Target: TIGR03067 domain-containing protein (bacterial)

Target sequence: MMRGLIGGSLLPVLLAACSTTREVFPPLAGHWLPQSAVLGGQDFPVSNFDGAALNLTTESYEFAGDWGTYVLLDWDGSGGMDIHGVHGPNAGRTIPAIYELDWDQLVICYQLGAGDRPEGFESPAGSQVLLVRYSRGL

Starting nanobody, numbered sequentially along the chain: QVQLQESGGGLVQAGGSLRLSCAASGSISRFFLLGWYRQAPGKQRELVAVILNGGISYADSVKGRFTISRDNAKNTVYLQMDSLRPEDTAVYYCNALSGSGGDDNYWGQGTQVTVSS

A model of the two together, with the target as the first chain:
Amino acid sequence: MMRGLIGGSLLPVLLAACSTTREVFPPLAGHWLPQSAVLGGQDFPVSNFDGAALNLTTESYEFAGDWGTYVLLDWDGSGGMDIHGVHGPNAGRTIPAIYELDWDQLVICYQLGAGDRPEGFESPAGSQVLLVRYSRGL
Amino acid sequence: QVQLQESGGGLVQAGGSLRLSCAASGSISRFFLLGWYRQAPGKQRELVAVILNGGISYADSVKGRFTISRDNAKNTVYLQMDSLRPEDTAVYYCNALSGSGGDDNYWGQGTQVTVSS
């Protein structure tokens, strides 16, 4: 079964790449500018954020003086996210969310109300689910 | 525990105005979300107006006619409803969602608004 040797690198790549192949995952950390928002099935104008950015580090968030920590439940660029407020209107609160990151685009869907983590990137009518789409700022 | 009590509903002619009040039994300054929802018979509940962390939004069906506001000193949220239409007929519910210490999500009992043609 050594016909893969004609490719010249299949076997060595497989043996060498298992731990050192660098998959390019965009970093979640950054300055994220709201581009659109929907709350309870209705547009929430992003101008209401007064130009504030969502500032993420590897373990913390800050938005317009509201700050705390967050935990990702999945690491492959999408999945569950728990937001733990420390200071501001969400202090002492855990917000269950889902996120999807695609380089310069971030979508976060927040369960602000009483209910389970969102199962999709939508804000149903009459709900207290907030869906925000961000672009990476400079 | 916070209790919310709506008032100001009633019967009004189309084109008229009503002002709803939502009196809270405690401070409203700490609530992340203050809002008005409505539900007509046989209809899904819908968000009418909201103050979310200081930002205000309205349902498309009420933009330009309804105004949400709050008075933190009086612990009261208001919904000014102008140019009322028969399709605004519903029970209106006040909602307050606190970030303090957990997922405190308070709802009032509702106030009936009936708009006659």
């Amino acid at each position: 079964m050594m016909r893969g040797l004609i490719g010249g690198s299949l076997l060595p790549v497989l043996l060498a790449a298992c731990s050192t192949t660098r998959e390019v995952f965009p970093p979640l950390a950054g300055h994220w500018l709201p581009q659109s928002a929907v709350l309870g099935g209705q547009d929430f104008p992003v101008s209401n954020f007064d130009g504030a950015a969502l500032n993420l580090t590897t373990e913390s968030y800050e938005f317009a003086g509201d700050w705390g920590t967050y935990v990702l439940l999945d690491w492959d660029g999408s999945g569950g996210m728990d937001i733990h407020g420390v200071h501001g209107p969400n202090a002492g609160r855990t917000i269950p969310a889902i996120y999807e990151l695609d380089w310069d685009q971030l979508v976060i869907c927040y369960q602000l109300g009483a209910g389970d983590r969102p199962e999709g990137f939508e804000s149903p009518a009459g709900s207290q689910v907030l869906l925000v789409r961000y672009s990476r700022g400079l | 525990q916070v209790q919310l009590q709506e008032s100001g509903g009633g019967l009004v002619q189309a084109g008229g105005s009503l002002r709803l009040s939502c009196a809270a039994s405690g401070s409203i300054s700490r609530f992340f979300l203050l809002g008005w929802y409505r539900q007509a018979p046989g209809k899904q509940r819908e968000l009418v107006a909201v103050i979310l962390n200081g930002g205000i939004s309205y349902a498309d069906s009420v933009k330009g006619r309804f105004t949400i506001s709050r008075d933190n000193a009086k612990n009261t949220v208001y919904l000014q409803m102008d140019s009322l239409r028969p399709e605004d007929t519903a029970v209106y519910y006040c909602n307050a969602l606190s970030g303090s210490g957990g997922d405190d999500n308070y709802w009032g009992q509702g106030t009936q608004v009936t708009v006659s043609s």

All structures and binding effects here are computed predictions, not measurements.

## Step 1: Positions 56, 58 and 97

With I56L, Y58D and L97Y, predicted binding is far weaker than for the starting design. Originally, the binder's Ile56 backbone hydrogen-bonds to target Asn48, Tyr58 grazes target Gln42, and Leu97 packs against target Arg93 and Leu112. The variant cannot be placed reliably, and no single edit can be blamed. All are discarded.

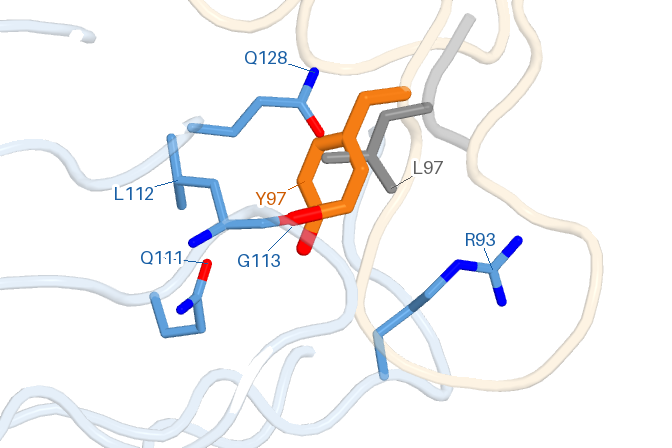
L97Y near target Arg93, Leu112 and Gln128, with the old side chain gray, the new one orange and target residues blue. Dashes in these pictures mark polar contacts in a single prediction; only those that persist from model to model count as bonds in the text.

## Step 2: Position 59

After A59Y, modelled binding moves neither clearly up nor down. Tyrosine rests against target Gln42 as alanine does, but the backbone hydrogen bond to that residue disappears. The extra bulk seems to bring no net benefit, and Ala59 stays.

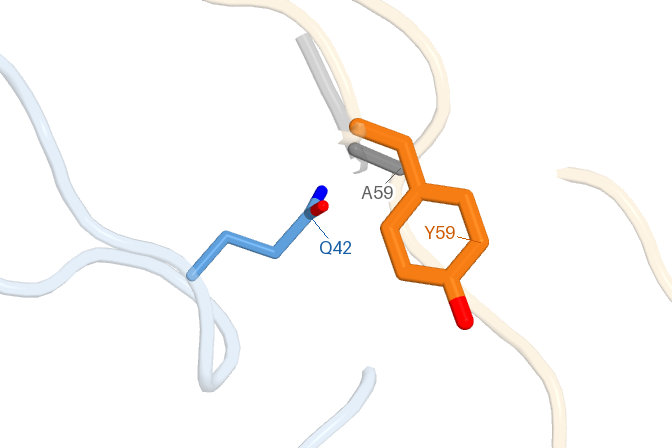
A59Y beside target Gln42.

## Step 3: Positions 59, 101 and 103

One would expect the variant with A59I, G101P and D103Q to bind more weakly than the best design so far. Ile59 touches target Gln42 without the backbone hydrogen bond, but Tyr59 lost that bond at no evident cost. Binder position 101 still only brushes target Ala91, and 103 still has no stable partner. The contacts leave the decline unexplained, and the edits are dropped.

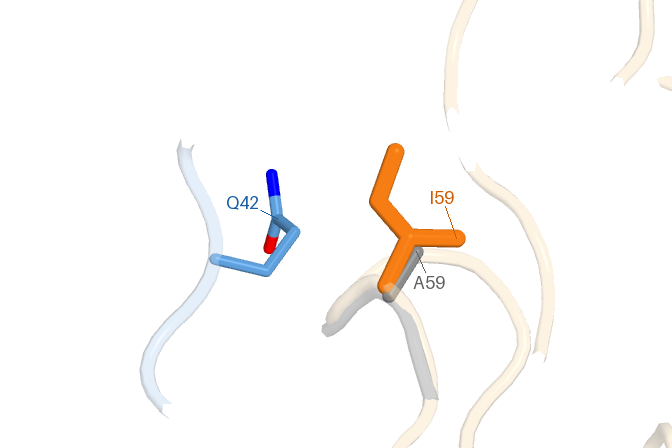
A59I beside target Gln42.

## Step 4: Positions 32, 57 and 102

Modelling suggests that F32N, S57Y and G102Y together cost the binder much of its affinity. Beforehand, its Phe32 lies against target Pro89 and Leu112, Ser57 hydrogen-bonds to the target's Asp43 backbone and touches Phe44, and Gly102 skims target Gly92 and Arg93. No dependable complex emerges. Lost packing or crowding by the tyrosines could be responsible, and none of the edits is kept.

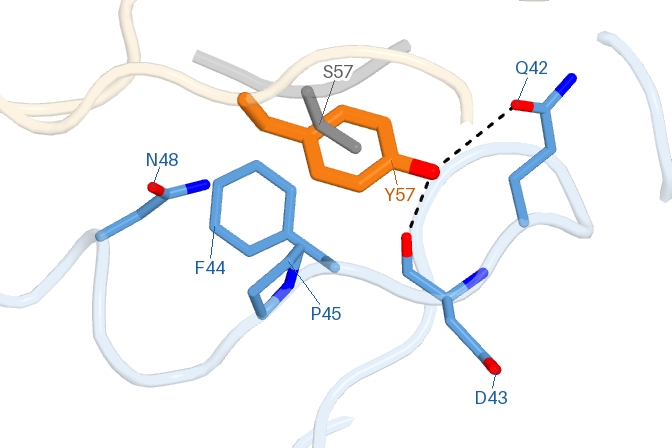
S57Y near target Asp43, Phe44 and Pro45.

## Step 5: Position 50

The predicted effect of V50F is an increase in binding. Valine reaches only target Leu39, whereas phenylalanine also meets target Phe44, and binder Leu33 now settles against Leu39 too. The larger ring probably fills out this hydrophobic patch. This variant becomes the best design so far.

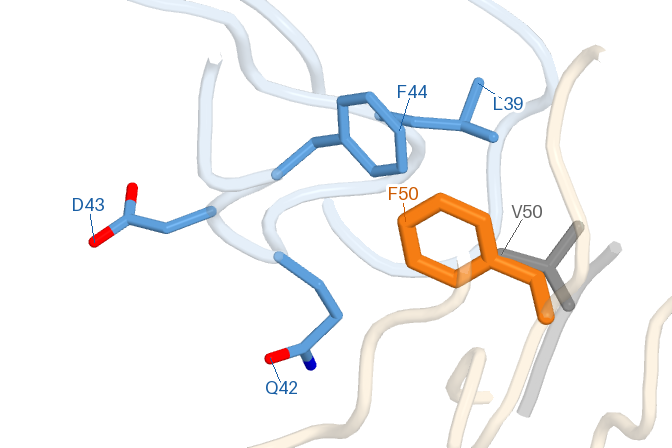
V50F with target Leu39 and Phe44.

## Step 6: Positions 33, 97 and 105

Computed binding after L33Y, L97I and N105D is stronger. Tyr33 and Ile97 keep their predecessors' contacts with target Leu39 and Leu112, respectively. Asp105 retains asparagine's hydrogen bond to target Gln128, adds one to the target's Ala114 backbone, and nestles against Gly113 and Ala114.

Elsewhere, binder Phe32, Phe50 and Leu52 pick up packing with target Asn90, Gln42 and Leu39, respectively, while binder Ser57 leaves target Phe44. A carboxylate is a good acceptor for a backbone NH, so Asp105 may contribute, but its effect is not isolated. All three edits carry forward.

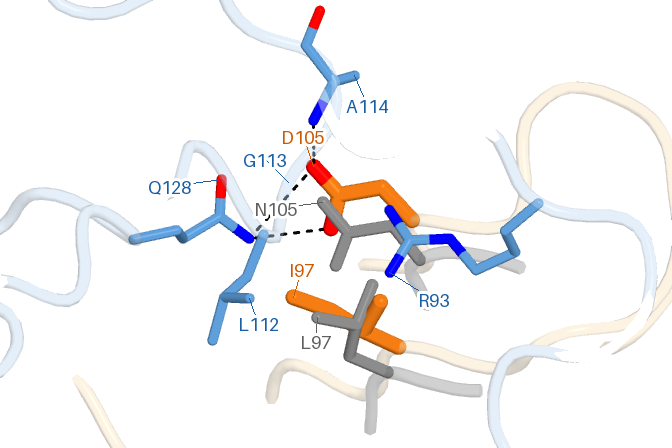
N105D and L97I near target Leu112, Gly113, Ala114 and Gln128.

## Step 7: Position 100

For S100G, the prediction is improved binding over the best design so far. Serine hardly meets target Ala91, while glycine forms a backbone-to-backbone hydrogen bond with it. Glycine's flexibility plausibly lets CDR3 adopt the necessary shape. Although a bond between the binder's Tyr58 backbone and target Gln42 is lost, the edit is kept.

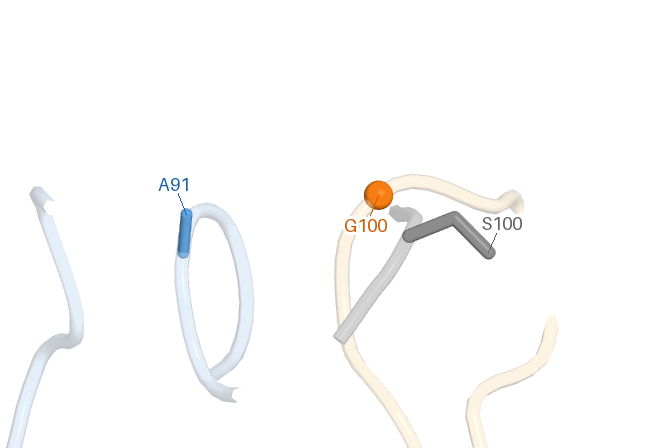
S100G beside target Ala91.

## Step 8: Position 50

With F50D, modelled binding falls sharply. Phenylalanine sits against target Leu39, Gln42 and Phe44, and the aspartate variant has no reliable binding position. A short, charged side chain likely suits this largely nonpolar patch poorly, since it must shed water to enter it. Phe50 stays.

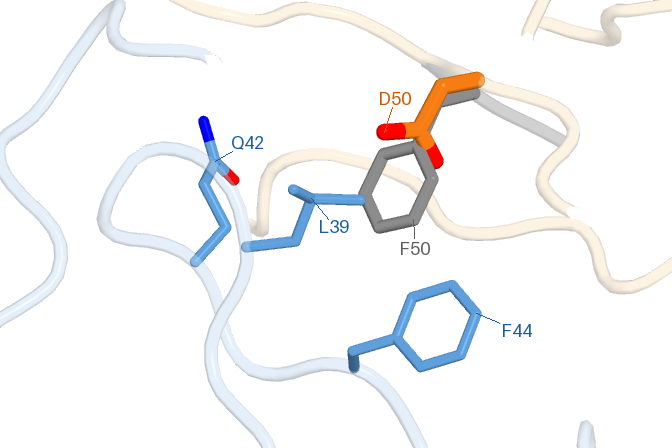
F50D near target Leu39, Gln42 and Phe44.

## Step 9: Position 97

The I97D variant is expected to bind far more weakly than the best design so far. Isoleucine packs against target Leu112 and Gln128, and without it no trustworthy complex is found. Although target Arg93 is nearby, this spot appears to need nonpolar surface more than a negative charge. Ile97 is retained.

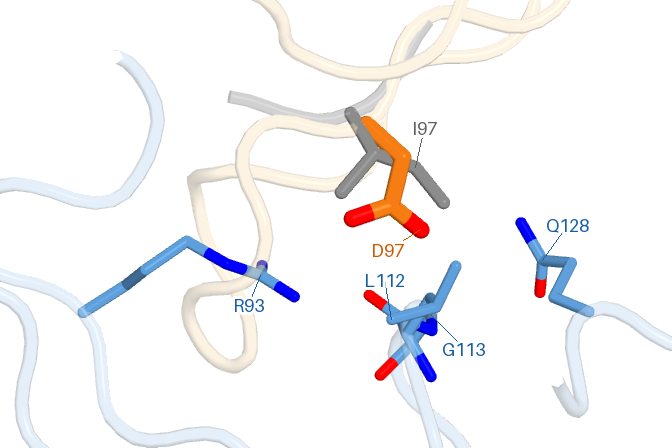
I97D laid onto the earlier design's pose, near target Arg93, Leu112 and Gln128.

## Step 10: Positions 32, 55 and 56

Upon F32Y, G55I and I56T, the binder loses a great deal of predicted affinity. Tyr32 keeps phenylalanine's contacts with target Pro89 and Asn90, trades packing on Leu112 for a hydrogen bond to its backbone, and both touches and hydrogen-bonds to Arg93. Ile55 presses on target Asn48 and Phe49, where glycine made little contact, and Thr56 preserves the backbone bond to Asn48.

Binder Ser57 and Tyr58 regain contacts, but Leu52 leaves target Leu39 and Phe44, and Leu47 stops packing against target Gln42. These losses may outweigh the gains, though the edit responsible is unclear. The set is discarded.

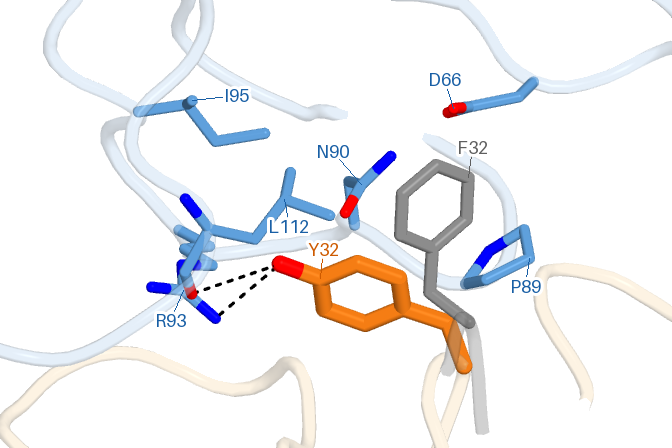
F32Y among target Pro89, Asn90, Arg93 and Leu112.

## Step 11: Positions 32, 50 and 104

The computed effect of F32L, F50R and D104N is a large decrease in binding. The edits remove the binder's aromatic rings from target Pro89 and Phe44, put a charge by target Leu39, and neutralize Asp104, which forms a salt bridge with target Arg93. The variant has no well-defined placement. Arg50 may be a poor fit, as Asp50 is, but the effects cannot be separated. None is adopted.

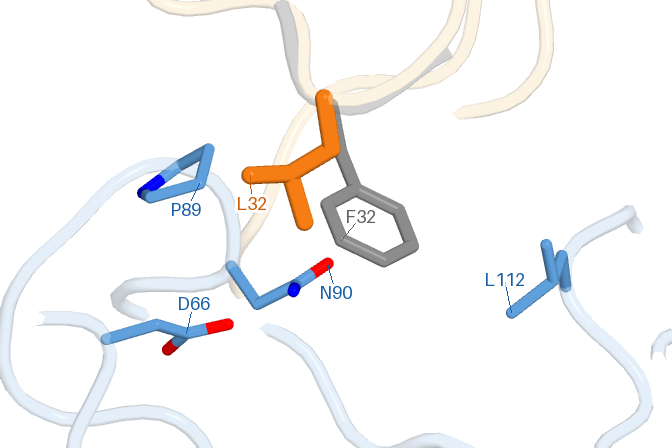
F32L laid onto the earlier design's pose, near target Pro89, Asn90 and Leu112.

## Step 12: Position 105

Predicted binding after D105F is much weaker, with no credible complex. Aspartate hydrogen-bonds to target Gln128 and the Ala114 backbone. A phenyl ring can make neither bond and may be too large beside target Gly113. Asp105 stays.

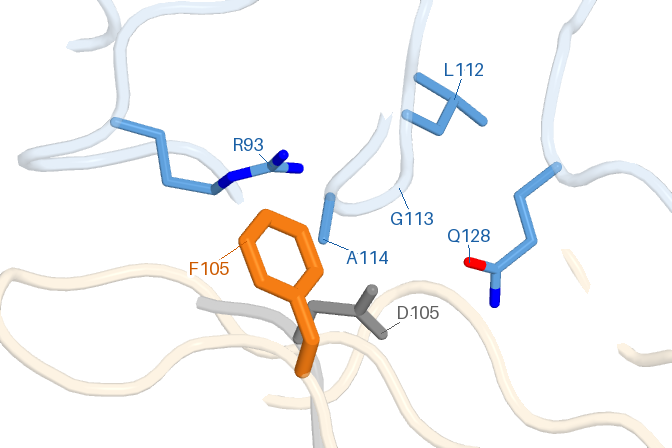
D105F near target Gly113, Ala114 and Gln128.

## Step 13: Positions 32, 50 and 58

With F32N, F50L and Y58G, predicted binding is about level with the best design so far. Asn32 keeps only target Pro89, Leu50 keeps only target Leu39, and Gly58 grazes target Gln42 as tyrosine does. Binder Leu52 loses target Leu39 and Leu130, and Leu47 loses its backbone bond to target Gln42.

Binder Tyr33 now reaches target Leu112 and Ser57 touches target Phe44, which may partly compensate. Evidently neither phenylalanine is indispensable in this combination, but with no gain the edits are set aside.

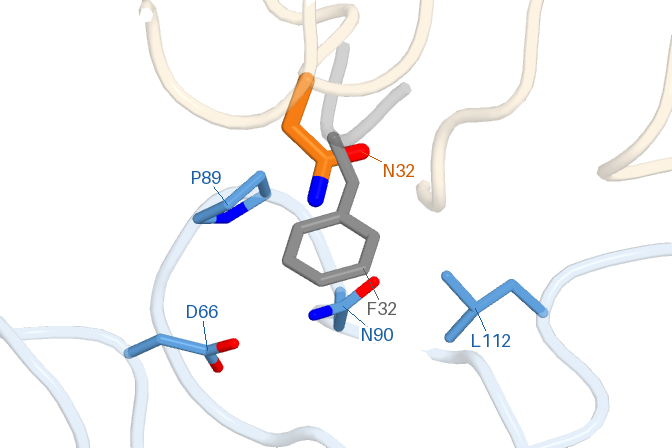
F32N near target Pro89, Asn90 and Leu112.

## Step 14: Position 30

After R30F, modelled binding holds roughly steady. Both side chains only skim target Pro89, so the position probably lies too far out for this change to matter. Arg30 stays.

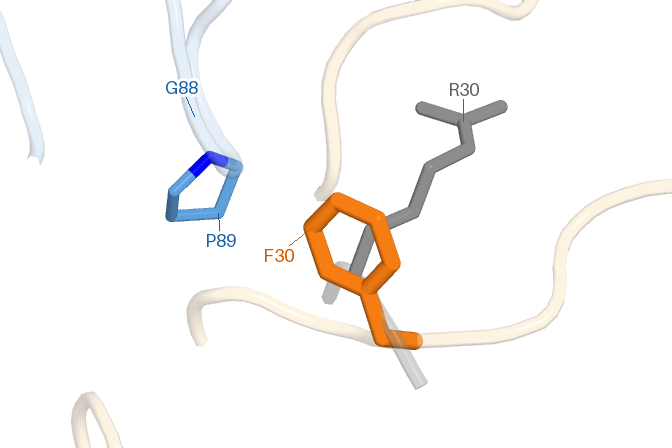
R30F near target Gly88 and Pro89.

## Step 15: Position 55

One would expect G55L to loosen binding relative to the best design so far. Glycine only brushes target Phe44 and Asn48, whereas leucine packs against Asn48 and Phe49. Binder Phe32 and Ser57 also gain contacts, but Leu52 comes away from target Leu39, Phe44 and Leu130. This echoes the Ile55 variant and suggests that bulk here shifts CDR2 off the hydrophobic patch. Gly55 is retained.

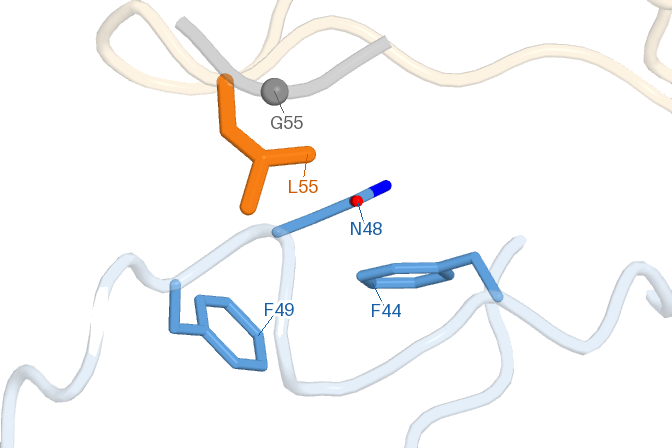
G55L with target Phe44, Asn48 and Phe49.

## Step 16: Position 105

Modelling suggests that D105R greatly reduces affinity, leaving no reliable placement. Arginine is long and donates hydrogen bonds, so it probably cannot reproduce aspartate's fit with target Gln128 and the Ala114 backbone. The target's nearby Arg93 might also repel it. The edit is dropped.

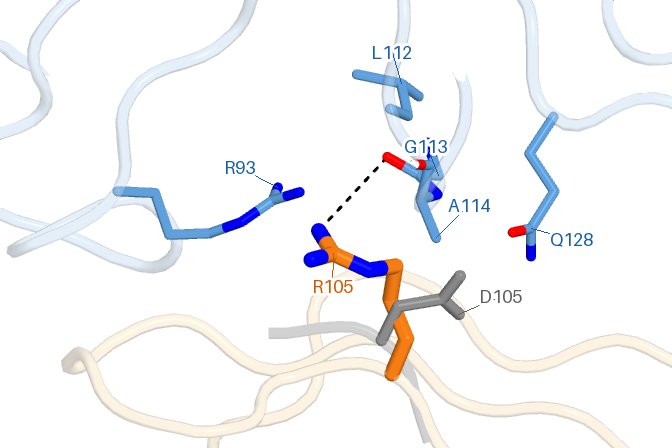
D105R near target Arg93, Ala114 and Gln128.

## The resulting design

The best design overall comes from step 7 and carries L33Y, V50F, L97I, S100G and N105D. It is predicted to bind far better than the starting nanobody, with a confidently modelled interface.

Sequence: QVQLQESGGGLVQAGGSLRLSCAASGSISRFFYLGWYRQAPGKQRELVAFILNGGISYADSVKGRFTISRDNAKNTVYLQMDSLRPEDTAVYYCNAISGGGGDDDYWGQGTQVTVSS

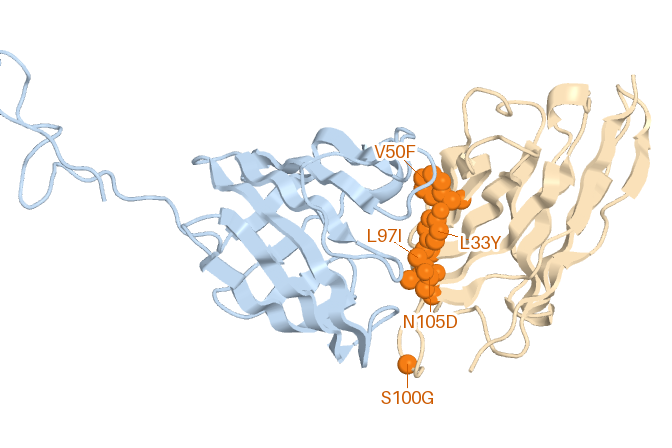
The whole final complex, with the target pale blue, the binder pale orange and side chains that differ from the start as orange spheres.

## What this target wants

The predictions favor hydrophobic cover over target Leu39, Phe44 and Leu130, supplied by binder Tyr33, Leu47, Phe50 and Leu52. At binder position 50, phenylalanine beats valine, and leucine is tolerated in one combination. Target Leu112 is served by an aliphatic side chain at 97, alongside Phe32.

Around this packing, the models favor a short hydrogen-bond acceptor at binder position 105, facing target Ala114 and Gln128, and glycine at 100 for backbone pairing with target Ala91. Binder Asp104 pairs with target Arg93, and framework Tyr37 and Arg45 hold the target's backbone at Ser127 and Gly126, though none of these is tested alone.

The predictions argue against charge at binder positions 50 and 97, large side chains at 105, and bulk at 55, where new contacts appear to come at the expense of Leu52. Aromatics at 30 and 59 offer no predicted gain.